Engineer: The target is an acetyltransferase from Paenibacillaceae: MTYTYRKDRTNIDWTQVTRLLNGFGLTDCTPEQTERAFVNSAVNVFVFDGGQLIGCGRALSDGISQAAVYNIAVDEAYHHQGLGKKIIALILEETAGCNVVLYTHPDTVGWYEEQGFRRMKTGLALYHPDRISKLAGMGFI

The starting nanobody, numbered sequentially along its chain, is: EVKLVESGGGLVQPGGSLRLSCAASGRIQSIGGMGWYRQTPGKQRDLVAYIRNNDDTIYGDSVKGRFTISRDNTKNTVYLQMNSLKPEDTAVYYCAAAPAYFGGFDFPYYWGQGTQVTVSS

Folding the sequences together gives this model.
Amino acid sequence: MTYTYRKDRTNIDWTQVTRLLNGFGLTDCTPEQTERAFVNSAVNVFVFDGGQLIGCGRALSDGISQAAVYNIAVDEAYHHQGLGKKIIALILEETAGCNVVLYTHPDTVGWYEEQGFRRMKTGLALYHPDRISKLAGMGFI
Amino acid sequence: EVKLVESGGGLVQPGGSLRLSCAASGRIQSIGGMGWYRQTPGKQRDLVAYIRNNDDTIYGDSVKGRFTISRDNTKNTVYLQMNSLKPEDTAVYYCAAAPAYFGGFDFPYYWGQGTQVTVSS
């Protein structure tokens, strides 16, 4: 199977991106909010099977020394095929000169360690008041 | 820990029906979506049906129109109604749940123990 990986936003259907991201239960953005988040991100990745969007990812970065990874998702029908690993790899390639950070679900930390990430001993987060109770209950902090 | 417990498997004749249940317990807030995979000996697990946190559903091509997935959030339980069963539906059926996340992909799922469904005369 050959999937198309794109790094540009030309003719992206933000309703499709939003459905993909919101389907995993932690985001409830509108298509306009989703577009704005990706436009403000230094790196975008989109994955297609023909004309169908099946994956995405983004990173914030100054383009010099720091990057943060967000919103990596693959359509559940396409899971277990290594698409997530390739999205991460493309983002890391585009941020090769940067320190790259992320935070993730506690049960997925091990997966990122397999990709070469290490647990950050001095990481601190100030989560938005509207989300901190849910994230704490899930073990993010 | 998230724990998934399946029930409802068994032996049924072609054309018959079964209803599978999968109850989730433990850290329920860590679950994003839930569904069913099936596996025959020597093959990889195939997606049968999946229900996302927003209630969108996904079905494997071979079961569309015959199987229906549903969810009861008050019981943290997902059901698979299997109608018009065929011998090729014979498999071990596994309940699966994806972690809740700001997106998701090839992360390890939570898995149940599996329940055997056998369709034969």
């Amino acid at each position: 199977m050959t999937y198309t990986y794109r790094k540009d936003r030309t003719n992206i259907d933000w309703t499709q991106v939003t459905r993909l991201l919101n389907g995993f239960g932690l985001t409830d953005c509108t298509p306009e909010q989703t577009e704005r988040a990706f436009v403000n991100s230094a790196v975008n990745v989109f994955v297609f099977d023909g004309g169908q969007l099946i994956g995405c990812g983004r990173a914030l970065s100054d383009g010099i020394s720091q990057a943060a990874v967000y919103n990596i998702a693959v359509d559940e029908a396409y899971h277990h095929q290594g698409l997530g690993k390739k999205i991460i790899a493309l983002i890391l390639e585009e941020t090769a000169g940067c320190n790259v950070v992320l935070y993730t679900h506690p049960d997925t930390v091990g997966w990122y360690e397999e990709q070469g990430f290490r647990r950050m001993k001095t990481g601190l987060a100030l989560y938005h008041p509207d989300r901190i109770s849910k994230l704490a209950g899930m073990g993010f902090i | 820990e998230v724990k998934l417990v399946e029930s409802g498997g068994g032996l049924v004749q072609p054309g018959g029906s079964l209803r599978l249940s999968c109850a989730a317990s433990g850290r329920i807030q860590s679950i994003g979506g839930m569904g069913w995979y099936r596996q025959t000996p020597g093959k990889q697990r195939d997606l049968v049906a999946y229900i996302r946190n927003n209630d969108d559903t996904i079905y494997g091509d071979s079961v569309k129109g015959r199987f229906t997935i549903s969810r009861d959030n008050t019981k943290n339980t997902v059901y698979l109604q299997m109608n018009s069963l065929k011998p090729e539906d014979t498999a071990v059926y596994y309940c699966a749940a994806a972690p809740a996340y700001f997106g998701g992909f090839d992360f390890p799922y939570y898995w149940g123990q599996g329940t055997q469904v056998t369709v034969s005369s």

Analyst: Structures and outcomes alike are computed here, so a prediction decides each verdict in place of an assay.

Engineer: In the binder's CDR3, Pro99 rests on target His105 and Thr108, and Gly104 makes backbone hydrogen bonds with target Ile72 and Val74. Would Pro99Thr with Gly104Val disrupt binding?

Analyst: Yes, predicted binding is disrupted, so the start remains the baseline. The mutant has no reliable pose. Valine may crowd the close backbone pairing, but either change could be responsible.

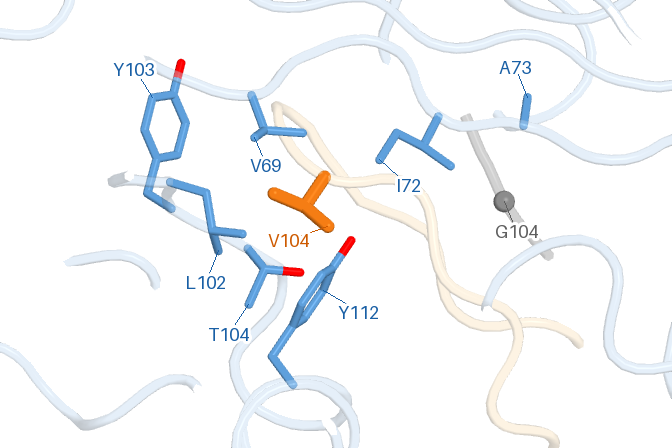
Gly104Val overlaid on the baseline pose near target Ile72 and Ala73, with the old side chain gray, the new one orange and target residues blue. These views use one predicted model apiece and draw its polar contacts as dashes; the text goes by what most predictions agree on, which may be fewer bonds.

Engineer: CDR2's Arg52 forms salt bridges with target Asp75 and Glu76, while CDR3's Phe107 lies against target Thr108, Trp111 and Tyr112. Does binding survive Arg52Phe and Phe107Tyr intact?

Analyst: No, it is predicted to weaken. The new contacts are uncertain, though phenylalanine cannot replace arginine's charge pairing.

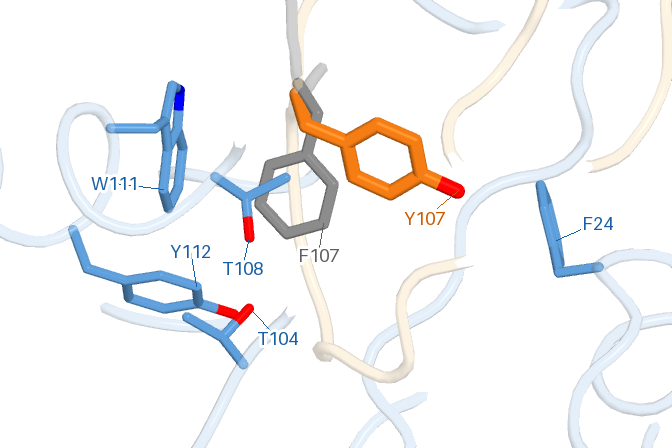
Phe107Tyr overlaid on the baseline pose near target Thr108, Trp111 and Tyr112.

Engineer: CDR2's Asp56 pairs with target Arg19, and CDR3's Phe105 touches target Ile72, Val74, Gly84 and Trp111. Would you expect Asp56Phe with Phe105Tyr to help engagement?

Analyst: No, I expect them to hinder it. No dependable pose emerges, so the lost charge and added hydroxyl both remain suspects.

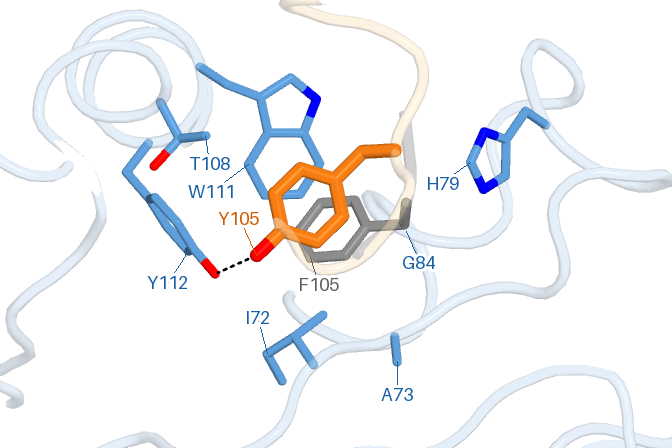
Phe105Tyr near target Ile72, Gly84 and Trp111.

Engineer: CDR3's Asp106 hydrogen-bonds to the target backbone at His80, Gly82, Leu83 and Gly84. Does Asp106Gly leave the target bound more firmly?

Analyst: No, less firmly in the prediction. The binder cannot be placed with confidence, plausibly because glycine has no side chain to accept those bonds.

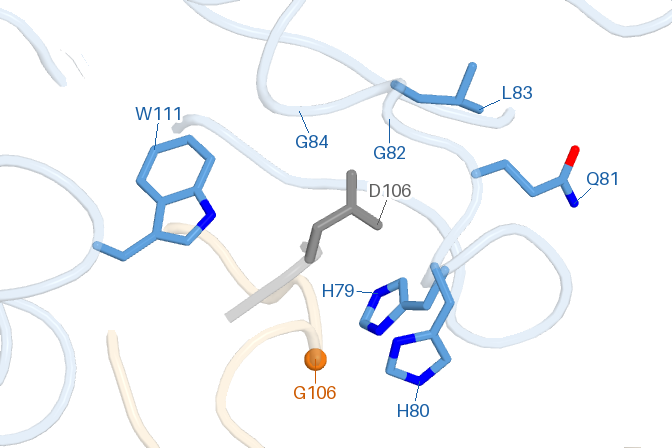
Asp106Gly overlaid on the baseline pose near target His80, Gly82, Leu83 and Gly84.

Engineer: CDR3's Tyr101 touches target Thr104 and bonds to target Tyr112 and Phe24, while binder Phe105 occupies its largely hydrophobic patch. What do Tyr101Met and Phe105Asp do to the complex?

Analyst: They strengthen the modelled complex, and this mutant becomes the baseline. Met101 keeps the backbone bond to target Phe24 and meets target Leu135 and Met138. Asp105 bonds to the target backbone at Gly82, Leu83 and Gly84, where binder Asp106 originally sits. A helix begins there, and its exposed amides probably suit a carboxylate, though the two changes share the credit.

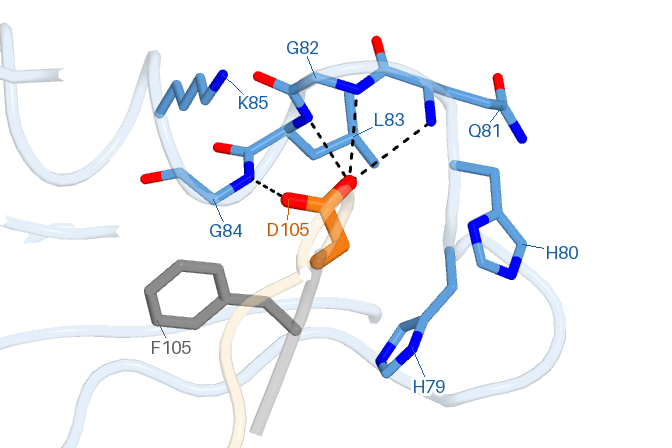
Phe105Asp near target Gly82, Leu83 and Gly84.

Engineer: Besides those bonds, Asp105 leans on target His79. Is Asp105Trp favourable for binding?

Analyst: No, it is predicted to be unfavourable. Trp105 reaches target Ile72, Val74, Gly84, Trp111 and Tyr112, much like the original phenylalanine. That packing apparently cannot repay the lost hydrogen bonds.

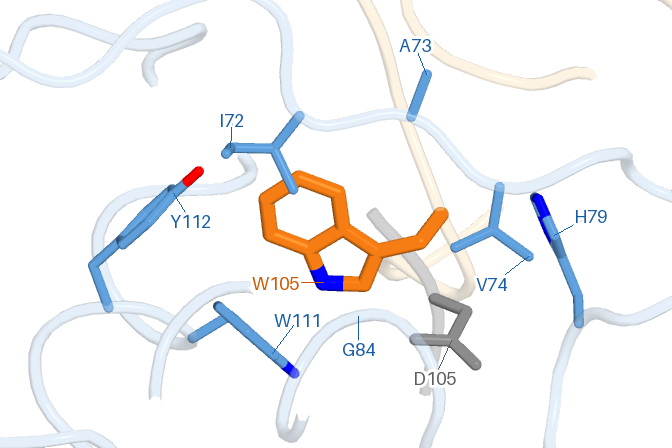
Asp105Trp near target Ile72, Val74 and Trp111.

Engineer: CDR2's Asn54 only grazes target Gly23. Would Asn54Gln disrupt binding?

Analyst: Yes, computed binding suffers. Gln54 finds no stable partner, and binder Tyr37 and Tyr109 lose contact with target His80. The local contacts do not explain why.

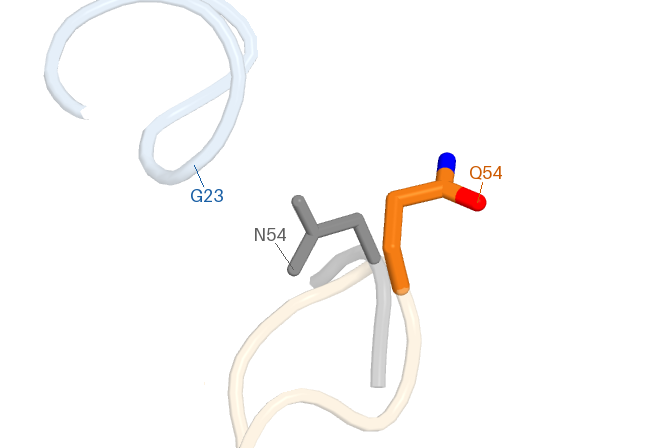
Asn54Gln near target Gly23.

Engineer: CDR2's Tyr50 lies against target Glu76, and binder Pro99 against target His105 and Thr108. Does binding survive Tyr50Thr with Pro99His intact?

Analyst: No, predicted binding weakens greatly, leaving no trustworthy pose. Threonine offers less packing surface and histidine lacks proline's rigidity, so either could matter.

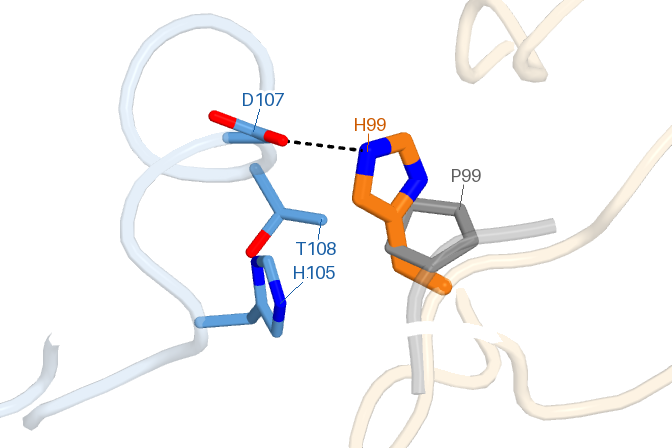
Pro99His near target His105, Asp107 and Thr108.

Engineer: Tyr50Gly removes the same ring from beside target Glu76, and Pro108Ser alters a CDR3 residue with no lasting target contact. Should the pair help engagement?

Analyst: No, it is expected to hinder engagement severely, and the pose is unresolved. Both mutants lacking Tyr50 fare badly, suggesting that its ring matters, but each also loses a proline.

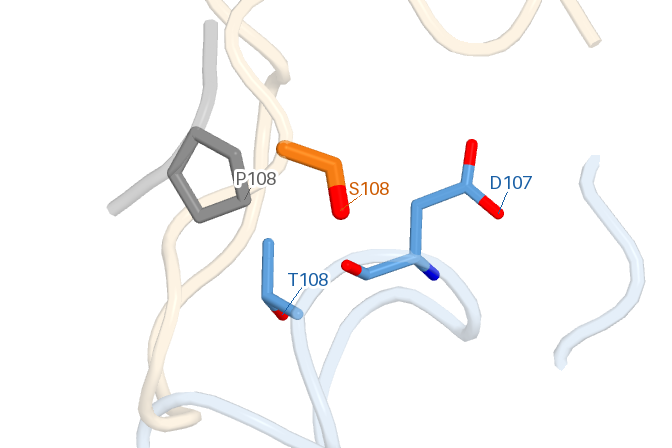
Pro108Ser overlaid on the baseline pose near target Asp107 and Thr108.

Engineer: In the baseline, CDR2's Asn53 just brushes target Gly23. Does Asn53Leu hold the target more firmly?

Analyst: Yes, more firmly by prediction, and it joins the baseline. Leu53 makes a backbone hydrogen bond with target Gly23, and binder Asn54 gains one to target Arg19's backbone. Leucine probably helps by settling the loop's shape.

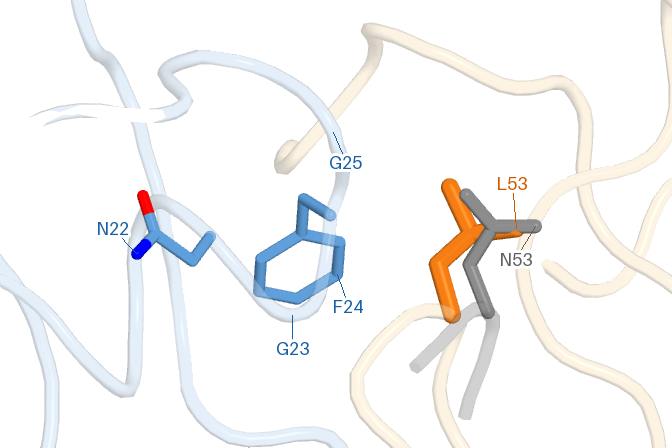
Asn53Leu near target Asn22, Gly23 and Phe24.

Engineer: Leu53 now has that bond, and CDR3's Gly103 pairs backbones with target Val74. What do Leu53Glu and Gly103Ala do to the complex's strength?

Analyst: They weaken the modelled complex sharply. Ala103 keeps its bond and adds contact with target Phe24 and Ala73, but Glu53 and neighbouring Asn54 lose their bonds to the target. That points toward CDR2, without clearing the alanine.

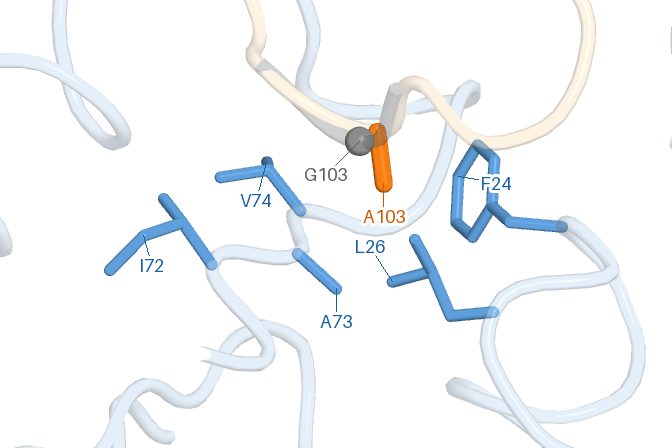
Gly103Ala near target Phe24, Ala73 and Val74.

Engineer: CDR1's Gly33 has no consistent contact with the target. Is Gly33Ser a favourable change?

Analyst: No, the prediction is unfavourable, although Ser33 gains a hydrogen bond to target Glu76. The contacts leave this result unexplained.

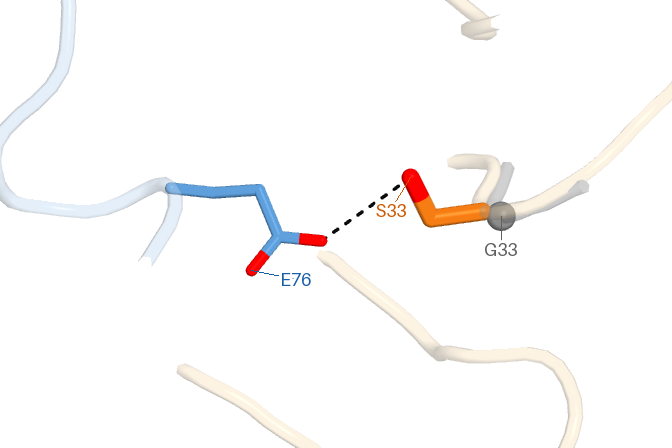
Gly33Ser near target Glu76.

Engineer: CDR1's Gln29 skims target Lys134, Gly137 and Met138, while CDR3's Phe102 now nestles against target Thr108, Trp111 and Tyr112. Would Gln29Ser with Phe102Leu disrupt binding?

Analyst: Yes, predicted binding is badly disrupted. Ser29 bonds to target Gly137's backbone, but Leu102 makes only glancing contact with target Phe24, Ile72 and Tyr112. Lost aromatic packing is the likelier cause, though neither change is isolated.

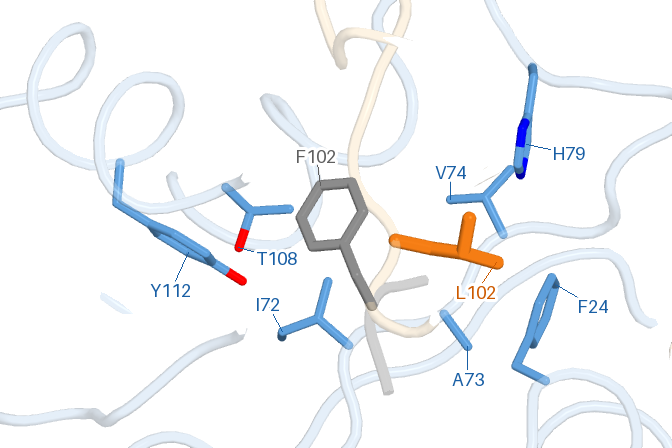
Phe102Leu near target Phe24, Ile72 and Tyr112.

Engineer: Met101 contacts target Phe24, Leu135 and Phe140, and binder Phe107's backbone bonds to target His80. Does binding survive Met101Gly and Phe107Gly intact?

Analyst: No, computed binding weakens. Gly101 keeps the backbone bond to target Phe24 but loses the hydrophobic contacts, and Gly107 scarcely reaches target Trp111. Two more glycines may also loosen CDR3.

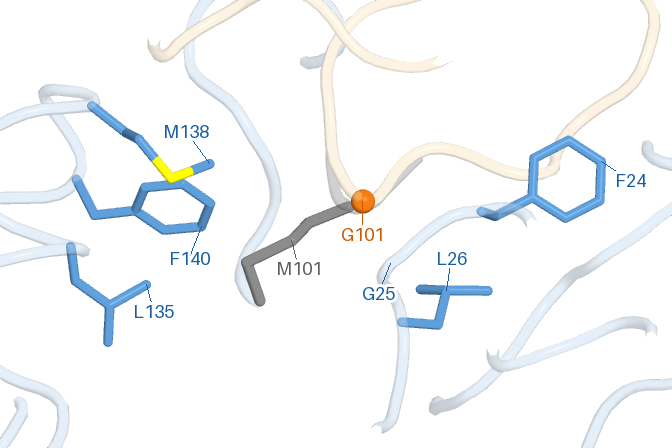
Met101Gly near target Phe24, Leu135 and Phe140.

Engineer: Neither CDR1's Gly33 nor CDR3's Ala98 touches the target steadily. Would you expect Gly33Ser with Ala98Ile to help engagement?

Analyst: Yes, they are predicted to help, and both enter the baseline. Ser33 again bonds to target Glu76, while Ile98 lightly touches target Phe24, Glu76 and His79. Since serine alone hurts, isoleucine makes the difference, perhaps by filling space beside that bond. Whether it needs the serine is unknown.

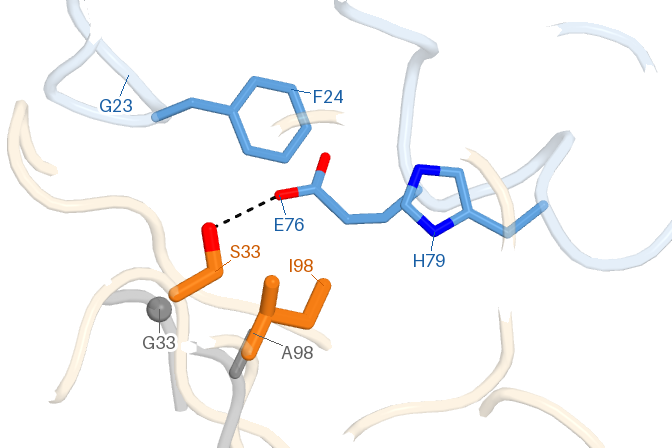
Gly33Ser and Ala98Ile near target Phe24, Glu76 and His79.

Engineer: Leu53 still pairs backbones with target Gly23. Does Leu53Thr leave the target bound more firmly?

Analyst: No, far less firmly in the prediction. Thr53 merely grazes target Asn22 and Gly23, and binder Asn54 loses its bond to target Arg19. Like asparagine and glutamate, threonine may support this loop shape less well than leucine.

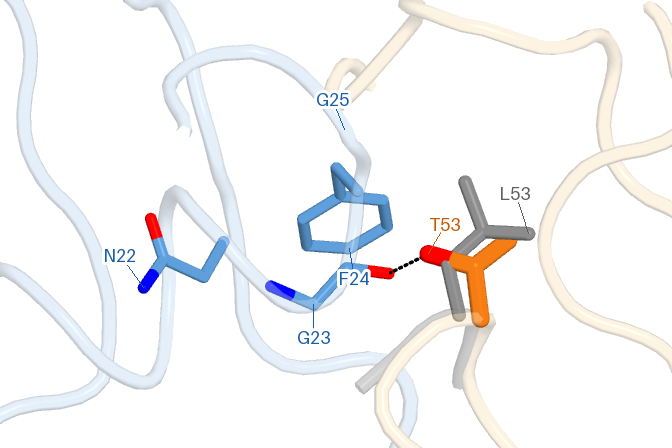
Leu53Thr near target Asn22 and Gly23.

Engineer: CDR1's Arg27 bonds to the target backbone at Gly137, as binder Asp105 does at target Gly82 and Leu83. Is Arg27Leu with Asp105Gln favourable?

Analyst: No, it is computed to be strongly unfavourable. Leu27 loses its bond, whereas Gln105 keeps both but carries no charge. Either the missing arginine or a poorer electrostatic match to the helix could be responsible.

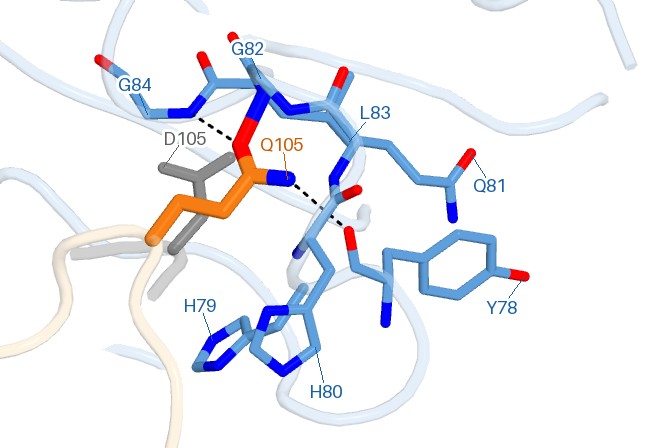
Asp105Gln near target His79, Gly82 and Leu83.

Engineer: Which design ranks best overall?

Analyst: The baseline carrying Gly33Ser, Asn53Leu, Ala98Ile, Tyr101Met and Phe105Asp has a confidently modelled interface and is predicted to bind far better than the start. Its sequence is: EVKLVESGGGLVQPGGSLRLSCAASGRIQSIGSMGWYRQTPGKQRDLVAYIRLNDDTIYGDSVKGRFTISRDNTKNTVYLQMNSLKPEDTAVYYCAAIPAMFGGDDFPYYWGQGTQVTVSS

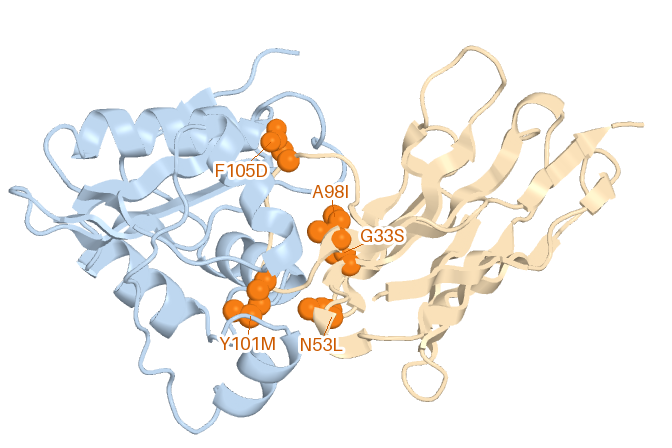
The whole final complex, with the target pale blue, the binder pale orange and side chains that differ from the start as orange spheres.

Engineer: What does this target want from a binder?

Analyst: In CDR3, the predictions favour aspartate at 105, facing the target's helix start around Leu83, and phenylalanine at 102, against target Trp111 and Tyr112. They also favour methionine at 101, reaching target Leu135 and Phe140, with Pro99, Gly103 and Gly104 retained. Apart from position 105, that evidence comes only from paired changes.

In CDR2, they favour leucine at 53, its backbone paired with target Gly23. Paired changes also suggest keeping Tyr50 against target Glu76, positive Arg52 beside target Asp75 and Glu76, and negative Asp56 beside target Arg19. CDR1's Ser33 is favoured only alongside Ile98.

The predictions argue against a bulky aromatic at 105, polar replacements at 53, glutamine at 54, and stripping the side chains from 101 and 107 together. An extra hydrogen bond or contact does not by itself ensure better predicted binding.